Target, a bacterial esterase: MSKALKRLAIIVLVLIANKNLCSAQDAARSQHTLAGEFRTHKQFHSRFLADDRDVIVYLPPGYDTDVKRLYPVLYLHDGQNLFDGATSFIPGQEWRVDENAQSLIQSGAIEPLIIVGVYNAGKARIDEYTPTRSAKYNMGGKADLYGRMLVEELKPFIDSHYRTKRDSRNTGLGGSSLGGLVSLYLGLKYPNVFGKLAVVSPSVFWDNRTIVRDVLNLNRKPSLRIWLDIGTHEGSSDEEHLQTAEDARLLHDALVAKGWRDGHDLSFFVAEGAIHNEQAWAARVEAILKFLFPRR

Starting binder, a 77-residue minibinder: SSEEDDRAMALLAELYEVAEAAAEAGGKSPKLLAELERKAEEFIDHYEKNKDKLSFRFFVVMGDVLPALLKKVLPFA

Predicted complex (target, then binder):
């Protein structure tokens, strides 16, 4: 038994609590149940990644009765945080994607879709969700291997086990923070696979904003429909709030310079007052799904 | 704050590696438990000296590591 390990545990708990400045009322809402039908694939194995991960699949209303219908698919990173507060790191801290999707499909506001939640691999998340490696602490830079798992292993598995529309115009990729960064990175690398991107509060700062340079270095605009957003209060100080918002604006401007058009194939949403957490992102799910998967 | 962030991230990554090794050994390696304590002290010292200088970047990158680290350390705390 170690005093140092007890102090460490206390410090880590404080750091976790500070990340989630939302009230205990949000934690109490963790009794939220899953909406819709789900399938779980435990410990999905990859030849490219050191860690297996769970995959959870949301199925839209009518999936089991409309047996010939094919559906578009949205792949989302950080699958633990998508559907149920009971599976998230902080109870009640989840996107409620199932509840939003279910409601929007039933109202006819969006096209019925399959949503695939890819669980992150804990510490390996940093490596898997970043395009470049930090030599200082030997972390990062496995986004290409993660992309190979998605494209060469997971998508073929999903397409073979579910009734999917397999083309890029019917396949989305999305996530927040580092997941937003890797969504854009992989969307640019595989535009023939992922034609729709949800780039939520992306970590544009990574490696001196290399993602902005990647956009500016494009020879041709791929056929990608992009949702991009940022909250105005993402950071620990006013200076960080401004820098985080400016980073997202620089990314937006790079996309426009390369031919994306606001209101057509690009949406840039600035969420006034929003901080960097799952509850702020949950408030945007409706708009994200309406933009990427509108009803015809 | 960039240098303090980079050091904090490196220390936390090293700490996690040792915690993982100690857990894989089932808590039966006195060497790994001693190394875990030493790495914990090193991180705590850096954090307490620099906590006002750690940026949003640190929390974005390392935030998801923190719950996983806690789960690996609690059995030995």
């Amino acid at each position: 038994m170690s005093k140092a390990l007890k102090r460490l545990a206390i410090i880590v708990l404080v750091l976790i609590a500070n990340k989630n400045l939302c009230s205990a009322q949000d934690a109490a809402r963790s009794q939220h149940t899953l909406a819709g039908e789900f399938r779980t694939h435990k410990q999905f194995h990859s030849r490219f990644l050191a860690d297996d991960r769970d995959v959870i699949v949301y199925l839209p209303p009518g999936y089991d009765t409309d047996v010939k219908r094919l559906y578009p698919v949205l792949y989302l990173h950080d699958g633990q945080n998508l559907f149920d507060g009971a599976t998230s790191f902080i109870p009640g801290q989840e996107w409620r994607v199932d509840e939003n999707a279910q409601s929007l499909i039933q109202s006819g506001a969006i096209e019925p879709l399959i949503i695939v939640g890819v669980y992150n691999a804990g510490k390996a998340r940093i490596d898997e969700y970043t395009p470049t490696r930090s030599a200082k602490y030997n972390m990062g830079g496995k986004a290409d291997l993660y992309g190979r798992m998605l494209v060469e292993e997971l998508k073929p598995f999903i397409d073979s086990h579910y009734r999917t529309k397999r083309d890029s115009r019917n396949t989305g990729l999305g996530g927040s923070s580092l997941g937003g960064l890797v969504s854009l990175y992989l969307g640019l690398k595989y535009p023939n696979v992922f034609g729709k991107l949800a780039v939520v509060s992306p970590s544009v700062f990574w490696d001196n904003r290399t993602i902005v340079r990647d956009v500016l270095n494009l020879n041709r605009k791929p056929s990608l429909r992009i949702w991009l957003d940022i909250g105005t209060h993402e950071g620990s100080s006013d200076e960080e709030h401004l820098q985080t918002a400016e980073d997202a604006r620089l990314l937006h401007d790079a996309l426009v310079a390369k031919g994306w058009r606001d209101g057509h194939d690009l949406s840039f949403f600035v969420a006034e007052g929003a901080i960097h957490n799952e509850q702020a992102w949950a408030a945007r799910v409706e708009a994200i799904l309406k933009f990427l998967f509108p009803r015809r | 704050s960039s240098e303090e962030d980079d050091r904090a991230m490196a220390l936390l990554a090293e700490l996690y590696e040792v915690a993982e090794a100690a857990a894989e050994a089932g808590g039966k390696s006195p060497k790994l438990l001693a190394e875990l304590e030493r790495k914990a002290e090193e991180f705590i010292d850096h954090y307490e000296k620099n906590k006002d200088k750690l940026s949003f970047r640190f929390f974005v990158v390392m935030g998801d590591v923190l719950p996983a680290l806690l789960k690996k350390v609690l059995p030995f705390a």

All structures and outcomes below come from prediction, and no affinity was measured.

## Trial 1: Tyr47→Glu

Binder Tyr47, in helix 2, rested against target Ile11 and Leu15. Replacing it with glutamate made the modelled interaction much weaker, and the binder could no longer be placed reliably. A charged carboxylate was probably a poor substitute for a ring covering two hydrophobic side chains.

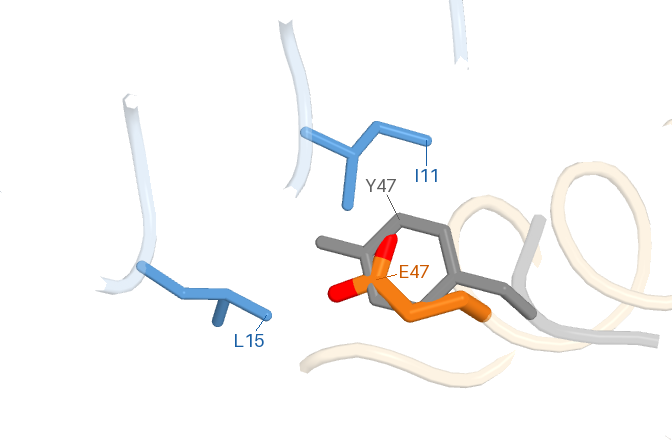
Tyr47→Glu, with the old side chain in gray, the new one in orange and target Ile11 and Leu15 in blue. Here and below, any dashes link polar atoms that lie close in one sampled model; some don't hold up in repeat predictions, and the text doesn't count them.

## Trial 2: Glu48→Phe

The neighboring binder residue, Glu48, only grazed target Arg7 and Ile11. With phenylalanine there, the design ranked far worse and had no dependable binding geometry. Losing an acid near Arg7 may have mattered, but such light contacts hardly explain so large a drop.

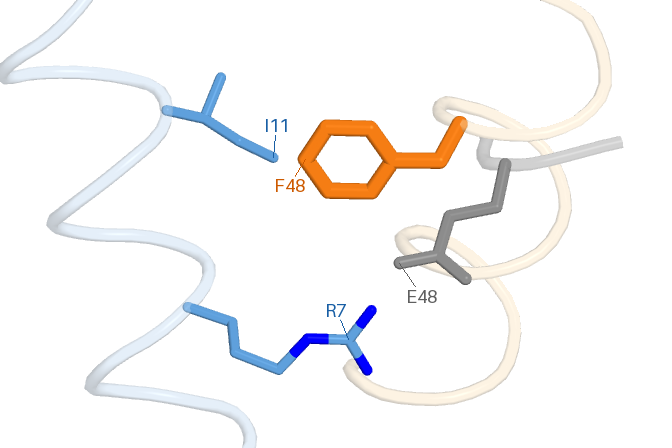
Glu48→Phe beside target Arg7 and Ile11.

## Trial 3: Glu17→Asp

In helix 1, binder Glu17 formed a salt bridge with target Lys123. Shortening it to aspartate brought a predicted gain, and this variant became the parent sequence. Asp17 kept the bridge, perhaps holding the lysine with less flexibility. The gain came even though helix 1 lost some contact with target Lys136, Tyr137 and Met139.

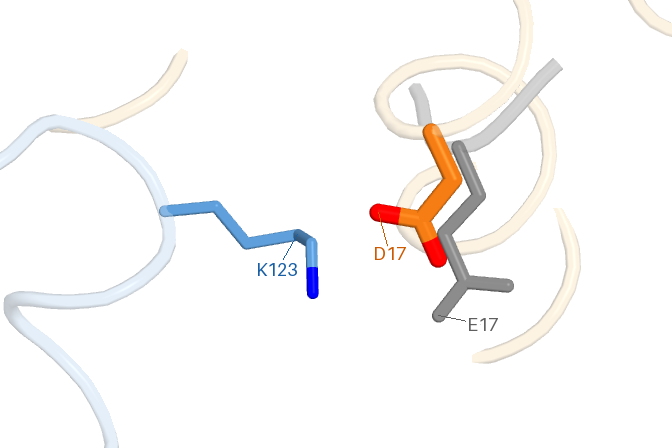
Glu17→Asp beside target Lys123.

## Trial 4: Tyr16→Ile and Leu69→Glu

Binder Tyr16 leaned on target Lys123, while Leu69, in helix 3, brushed target Val12. Together the mutations caused a large predicted loss and left the complex without a trustworthy arrangement. Either removing the ring or putting a charge near valine could have been responsible.

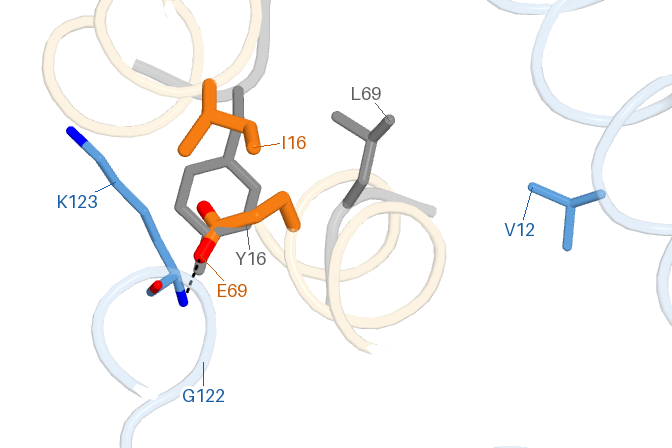
Tyr16→Ile and Leu69→Glu with target Val12, Gly122 and Lys123.

## Trial 5: Val61→Tyr

Binder Val61, in helix 3, nestled among target Ile126, Phe205 and Trp206. The tyrosine variant ranked far worse, with its position on the target uncertain. A hydrophobic site that accommodated valine probably lacked room for a phenol ring.

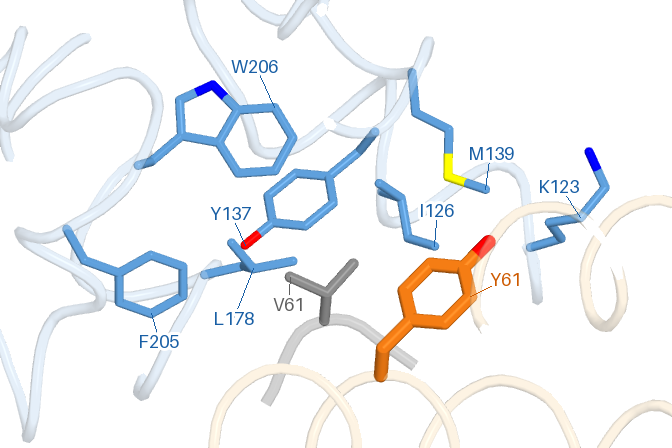
Val61→Tyr, laid onto the earlier design's pose, near target Ile126, Phe205 and Trp206.

## Trial 6: Ala77→Val

The binder's last residue, Ala77, touched target Leu5 and Lys6. Valine left the ranking essentially unchanged, so the parent sequence stayed. Val77 met the same partners, suggesting that extra bulk added little at the chain end. Elsewhere, a salt bridge between binder Glu48 and target Arg7 disappeared.

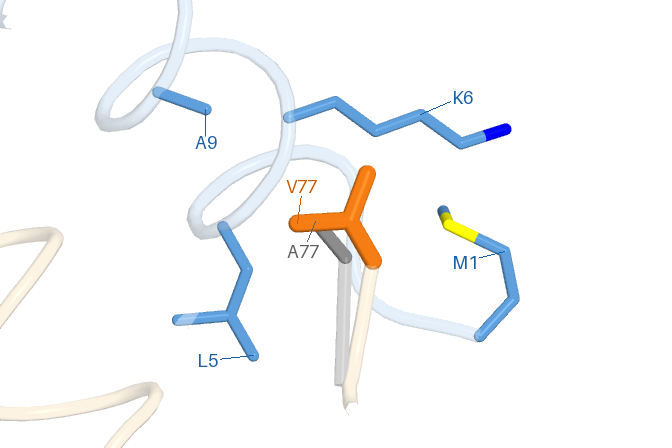
Ala77→Val beside target Leu5 and Lys6.

## Trial 7: Phe56→Lys

Binder Phe56, in helix 3, lay against target Glu234, Gly235, Glu240 and His276, and also made a backbone hydrogen bond with Glu240. Lysine greatly weakened the modelled interaction, and no convincing placement emerged. Despite the nearby acids, this site seemed to need the ring's broad surface more than a positive charge.

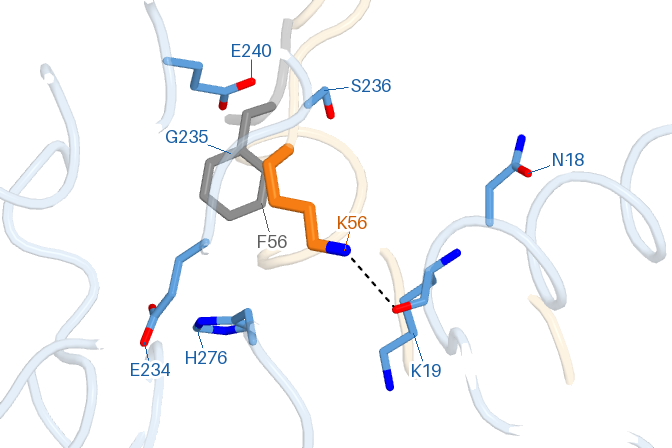
Phe56→Lys near target Glu234, Gly235, Glu240 and His276.

## Trial 8: Tyr47→Leu

Binder Tyr47, still covering target Ile11 and Leu15, was now changed to leucine. The variant ranked worse, though less drastically than the glutamate one. Leu47 scarcely reached either partner. Hydrophobic character apparently preserved the binding arrangement, while full contact required something of tyrosine's size.

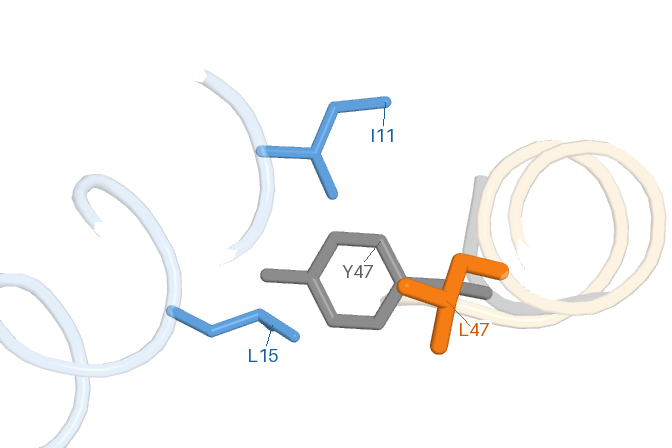
Tyr47→Leu beside target Ile11 and Leu15.

## Trial 9: Ala13→Ser and Glu20→Lys

In helix 1, binder Ala13 made only glancing contact with target Lys123 and Met139, and Glu20 sat near the like-charged target Asp51. The modelled interaction got stronger, and both mutations entered the parent sequence. Ser13 hydrogen-bonded to Lys123, while Lys20 replaced a likely repulsion with a salt bridge to Asp51. Both were plausible contributors, but neither was tested alone.

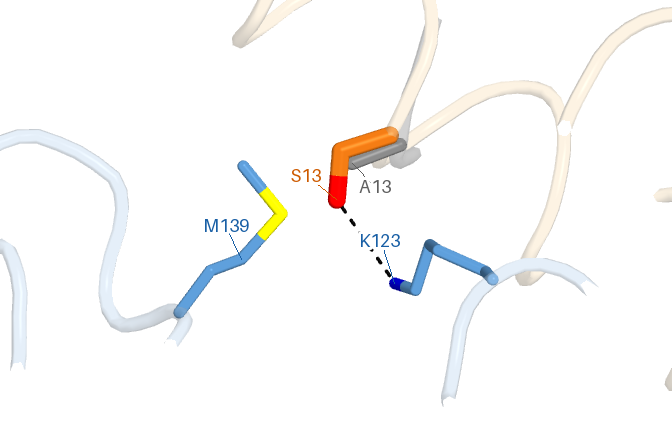
Ala13→Ser beside target Lys123 and Met139.

## Trial 10: Phe56→Ala

This mutation removed the ring that binder Phe56 laid against target Glu234, Gly235, Glu240 and His276. A large predicted loss followed, again without a reliable placement. Alanine introduced no charge, so the missing ring was the likeliest common cause here and with lysine.

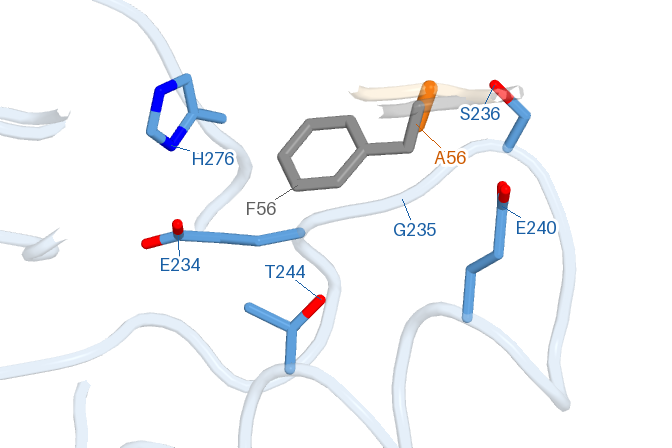
Phe56→Ala, laid onto the earlier design's pose, near target Glu234, Gly235, Glu240 and His276.

## Trial 11: Ser2→Asp

Binder Ser2, at the start of helix 1, had no lasting contact with the target. The aspartate variant ranked better and became the parent sequence. Asp2 formed a salt bridge with target Lys136, which probably helped secure this end of the helix. Binder Tyr16 also gained contact with target Gly122.

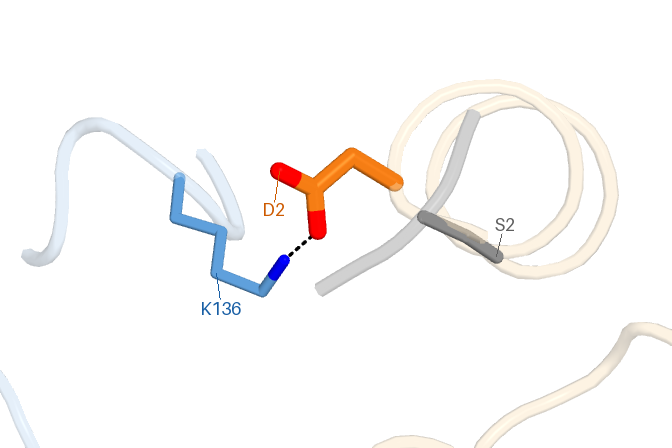
Ser2→Asp beside target Lys136.

## Trial 12: Pro67→Trp

Binder Pro67, within helix 3, sat against target Ile16. With tryptophan, the modelled interaction became much weaker. Trp67 kept that contact, reached target Phe89 and Pro91, and hydrogen-bonded to the Phe89 backbone, but the distant bridge from binder Asp2 to target Lys136 vanished. The bulky ring, or the loss of proline's effect on helix shape, may have shifted the binder. Added local contact did not guarantee a better overall fit.

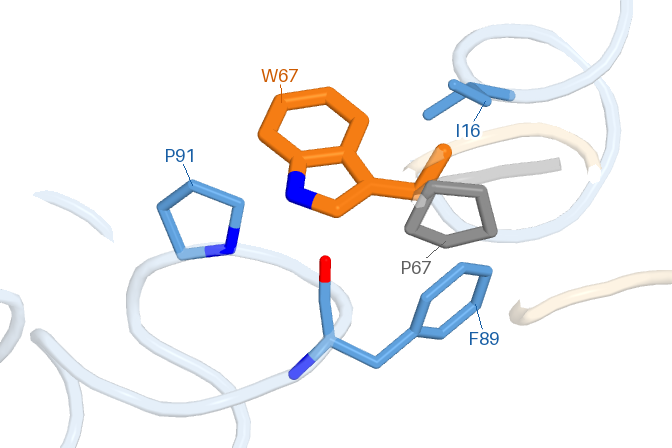
Pro67→Trp with target Ile16, Phe89 and Pro91.

## Trial 13: Asp17→Leu

Binder Asp17 was paired with target Lys123 through a salt bridge. Substituting leucine produced a large predicted loss. Leu17 found no stable partner, and the polar links from binder Ser13 and Lys20 to target Lys123 and Asp51 also broke. The acid at position 17 seemed to support this whole network.

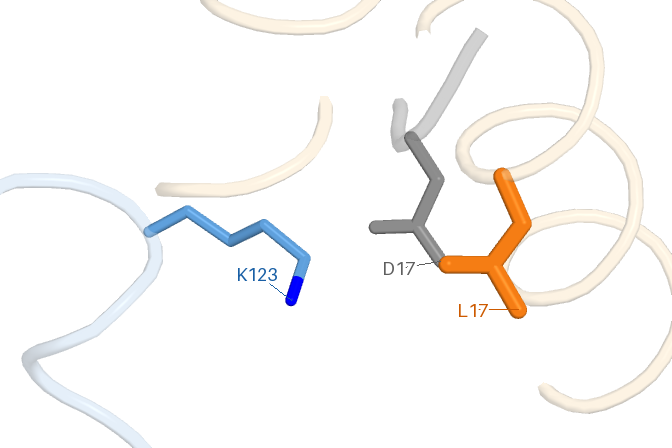
Asp17→Leu beside target Lys123.

## Trial 14: Asp6→Ala

Binder Asp6, in helix 1, had once bridged to target Lys136 but by now only skimmed it. Alanine gave a predicted gain and was carried into the parent sequence. Ala6 touched target Lys136 and Tyr137 only lightly, so contacts did not explain the result. Alanine may have stabilized the helix or relieved repulsion from binder Asp2, one turn away.

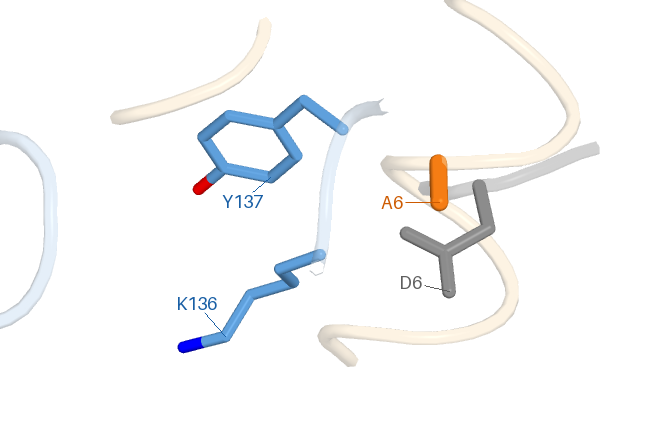
Asp6→Ala near target Lys136 and Tyr137.

## Trial 15: Met9→Ile

In helix 1, binder Met9 lay on target Tyr137. The isoleucine variant ranked about level with the parent sequence and was not kept. Ile9 retained the contact while nearby packing rearranged, suggesting that either hydrophobic side chain could serve.

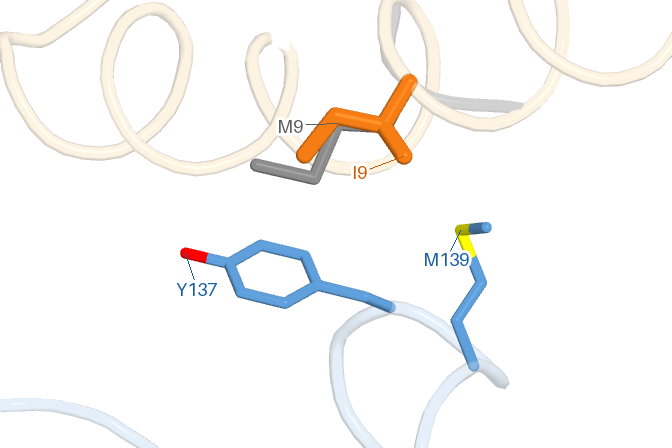
Met9→Ile near target Tyr137 and Met139.

## Trial 16: Tyr16→Trp

Binder Tyr16 covered target Gly122 and Lys123. Tryptophan made no clear difference to the modelled interaction, and tyrosine stayed. The larger ring met the same residues, so tyrosine probably already supplied the useful surface.

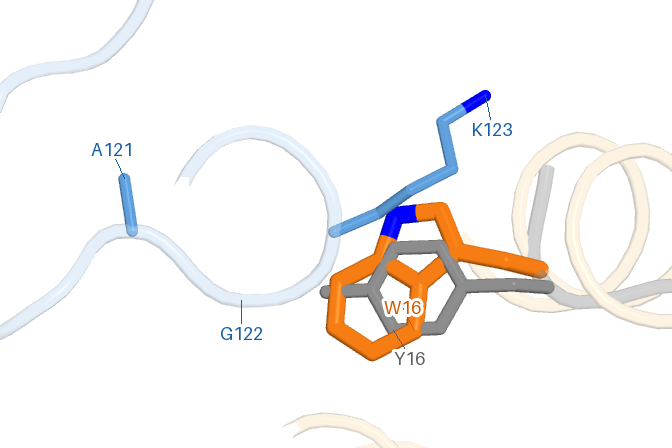
Tyr16→Trp near target Ala121, Gly122 and Lys123.

## Trial 17: Ile44→Leu

Binder Ile44, in helix 2, fitted against target Arg7, Leu8 and Ile11. Leucine brought neither a predicted gain nor a loss, and the parent sequence stood. Leu44 kept those partners, so the exact branching seemed unimportant.

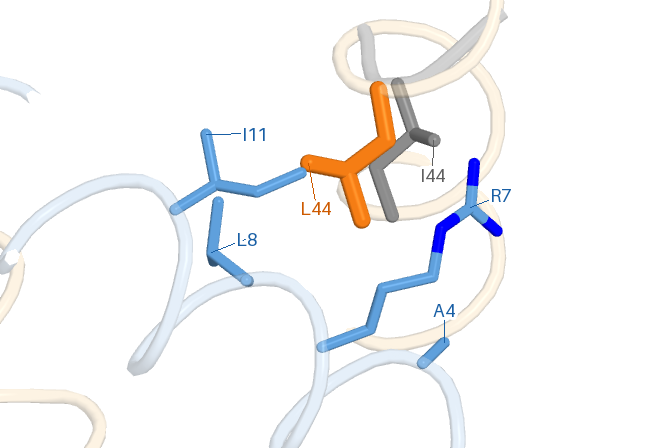
Ile44→Leu with target Arg7, Leu8 and Ile11.

## The final design and the target's preferences

The best design came from trial 14 and carried Ser2→Asp, Asp6→Ala, Ala13→Ser, Glu17→Asp and Glu20→Lys, all in helix 1. It ranked far better than the start, with a confidently predicted interface.

Final sequence: SDEEDARAMALLSELYDVAKAAAEAGGKSPKLLAELERKAEEFIDHYEKNKDKLSFRFFVVMGDVLPALLKKVLPFA

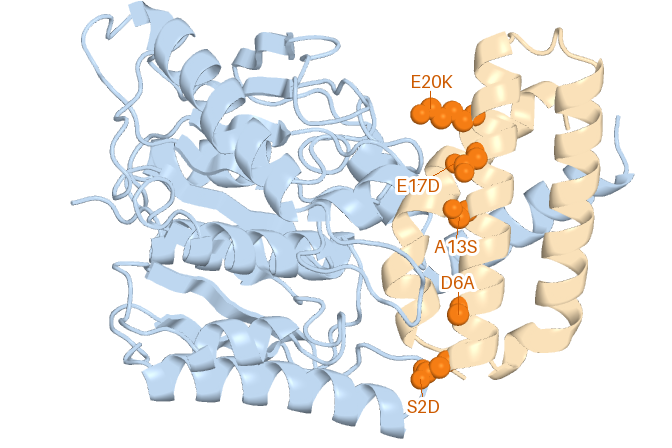
The final complex, with the target in pale blue, the binder in pale orange and the side chains that differ from the start as orange spheres.

The predictions favored preserving the hydrophobic anchors on binder helices 2 and 3: Tyr47 over target Ile11 and Leu15, the Phe56 ring by target Gly235 and His276, and compact Val61 among target Ile126, Phe205 and Trp206. Binder Leu66, Leu70 and Val73 also lined the target's N-terminal helix, though they were never varied. Similar side chains were interchangeable at binder positions 9, 16, 44 and 77.

Along helix 1, the predictions favored complementary polar groups: Asp2 for target Lys136, Asp17 for target Lys123 and, tested only as a pair, Ser13 for target Lys123 and Lys20 for target Asp51. Alanine was preferred to aspartate at binder position 6.

The changes they argued against were giving up the rings at binder positions 47 and 56, placing bulky aromatics at 48, 61 or 67, removing the acid at 17, and combining Ile16 with Glu69.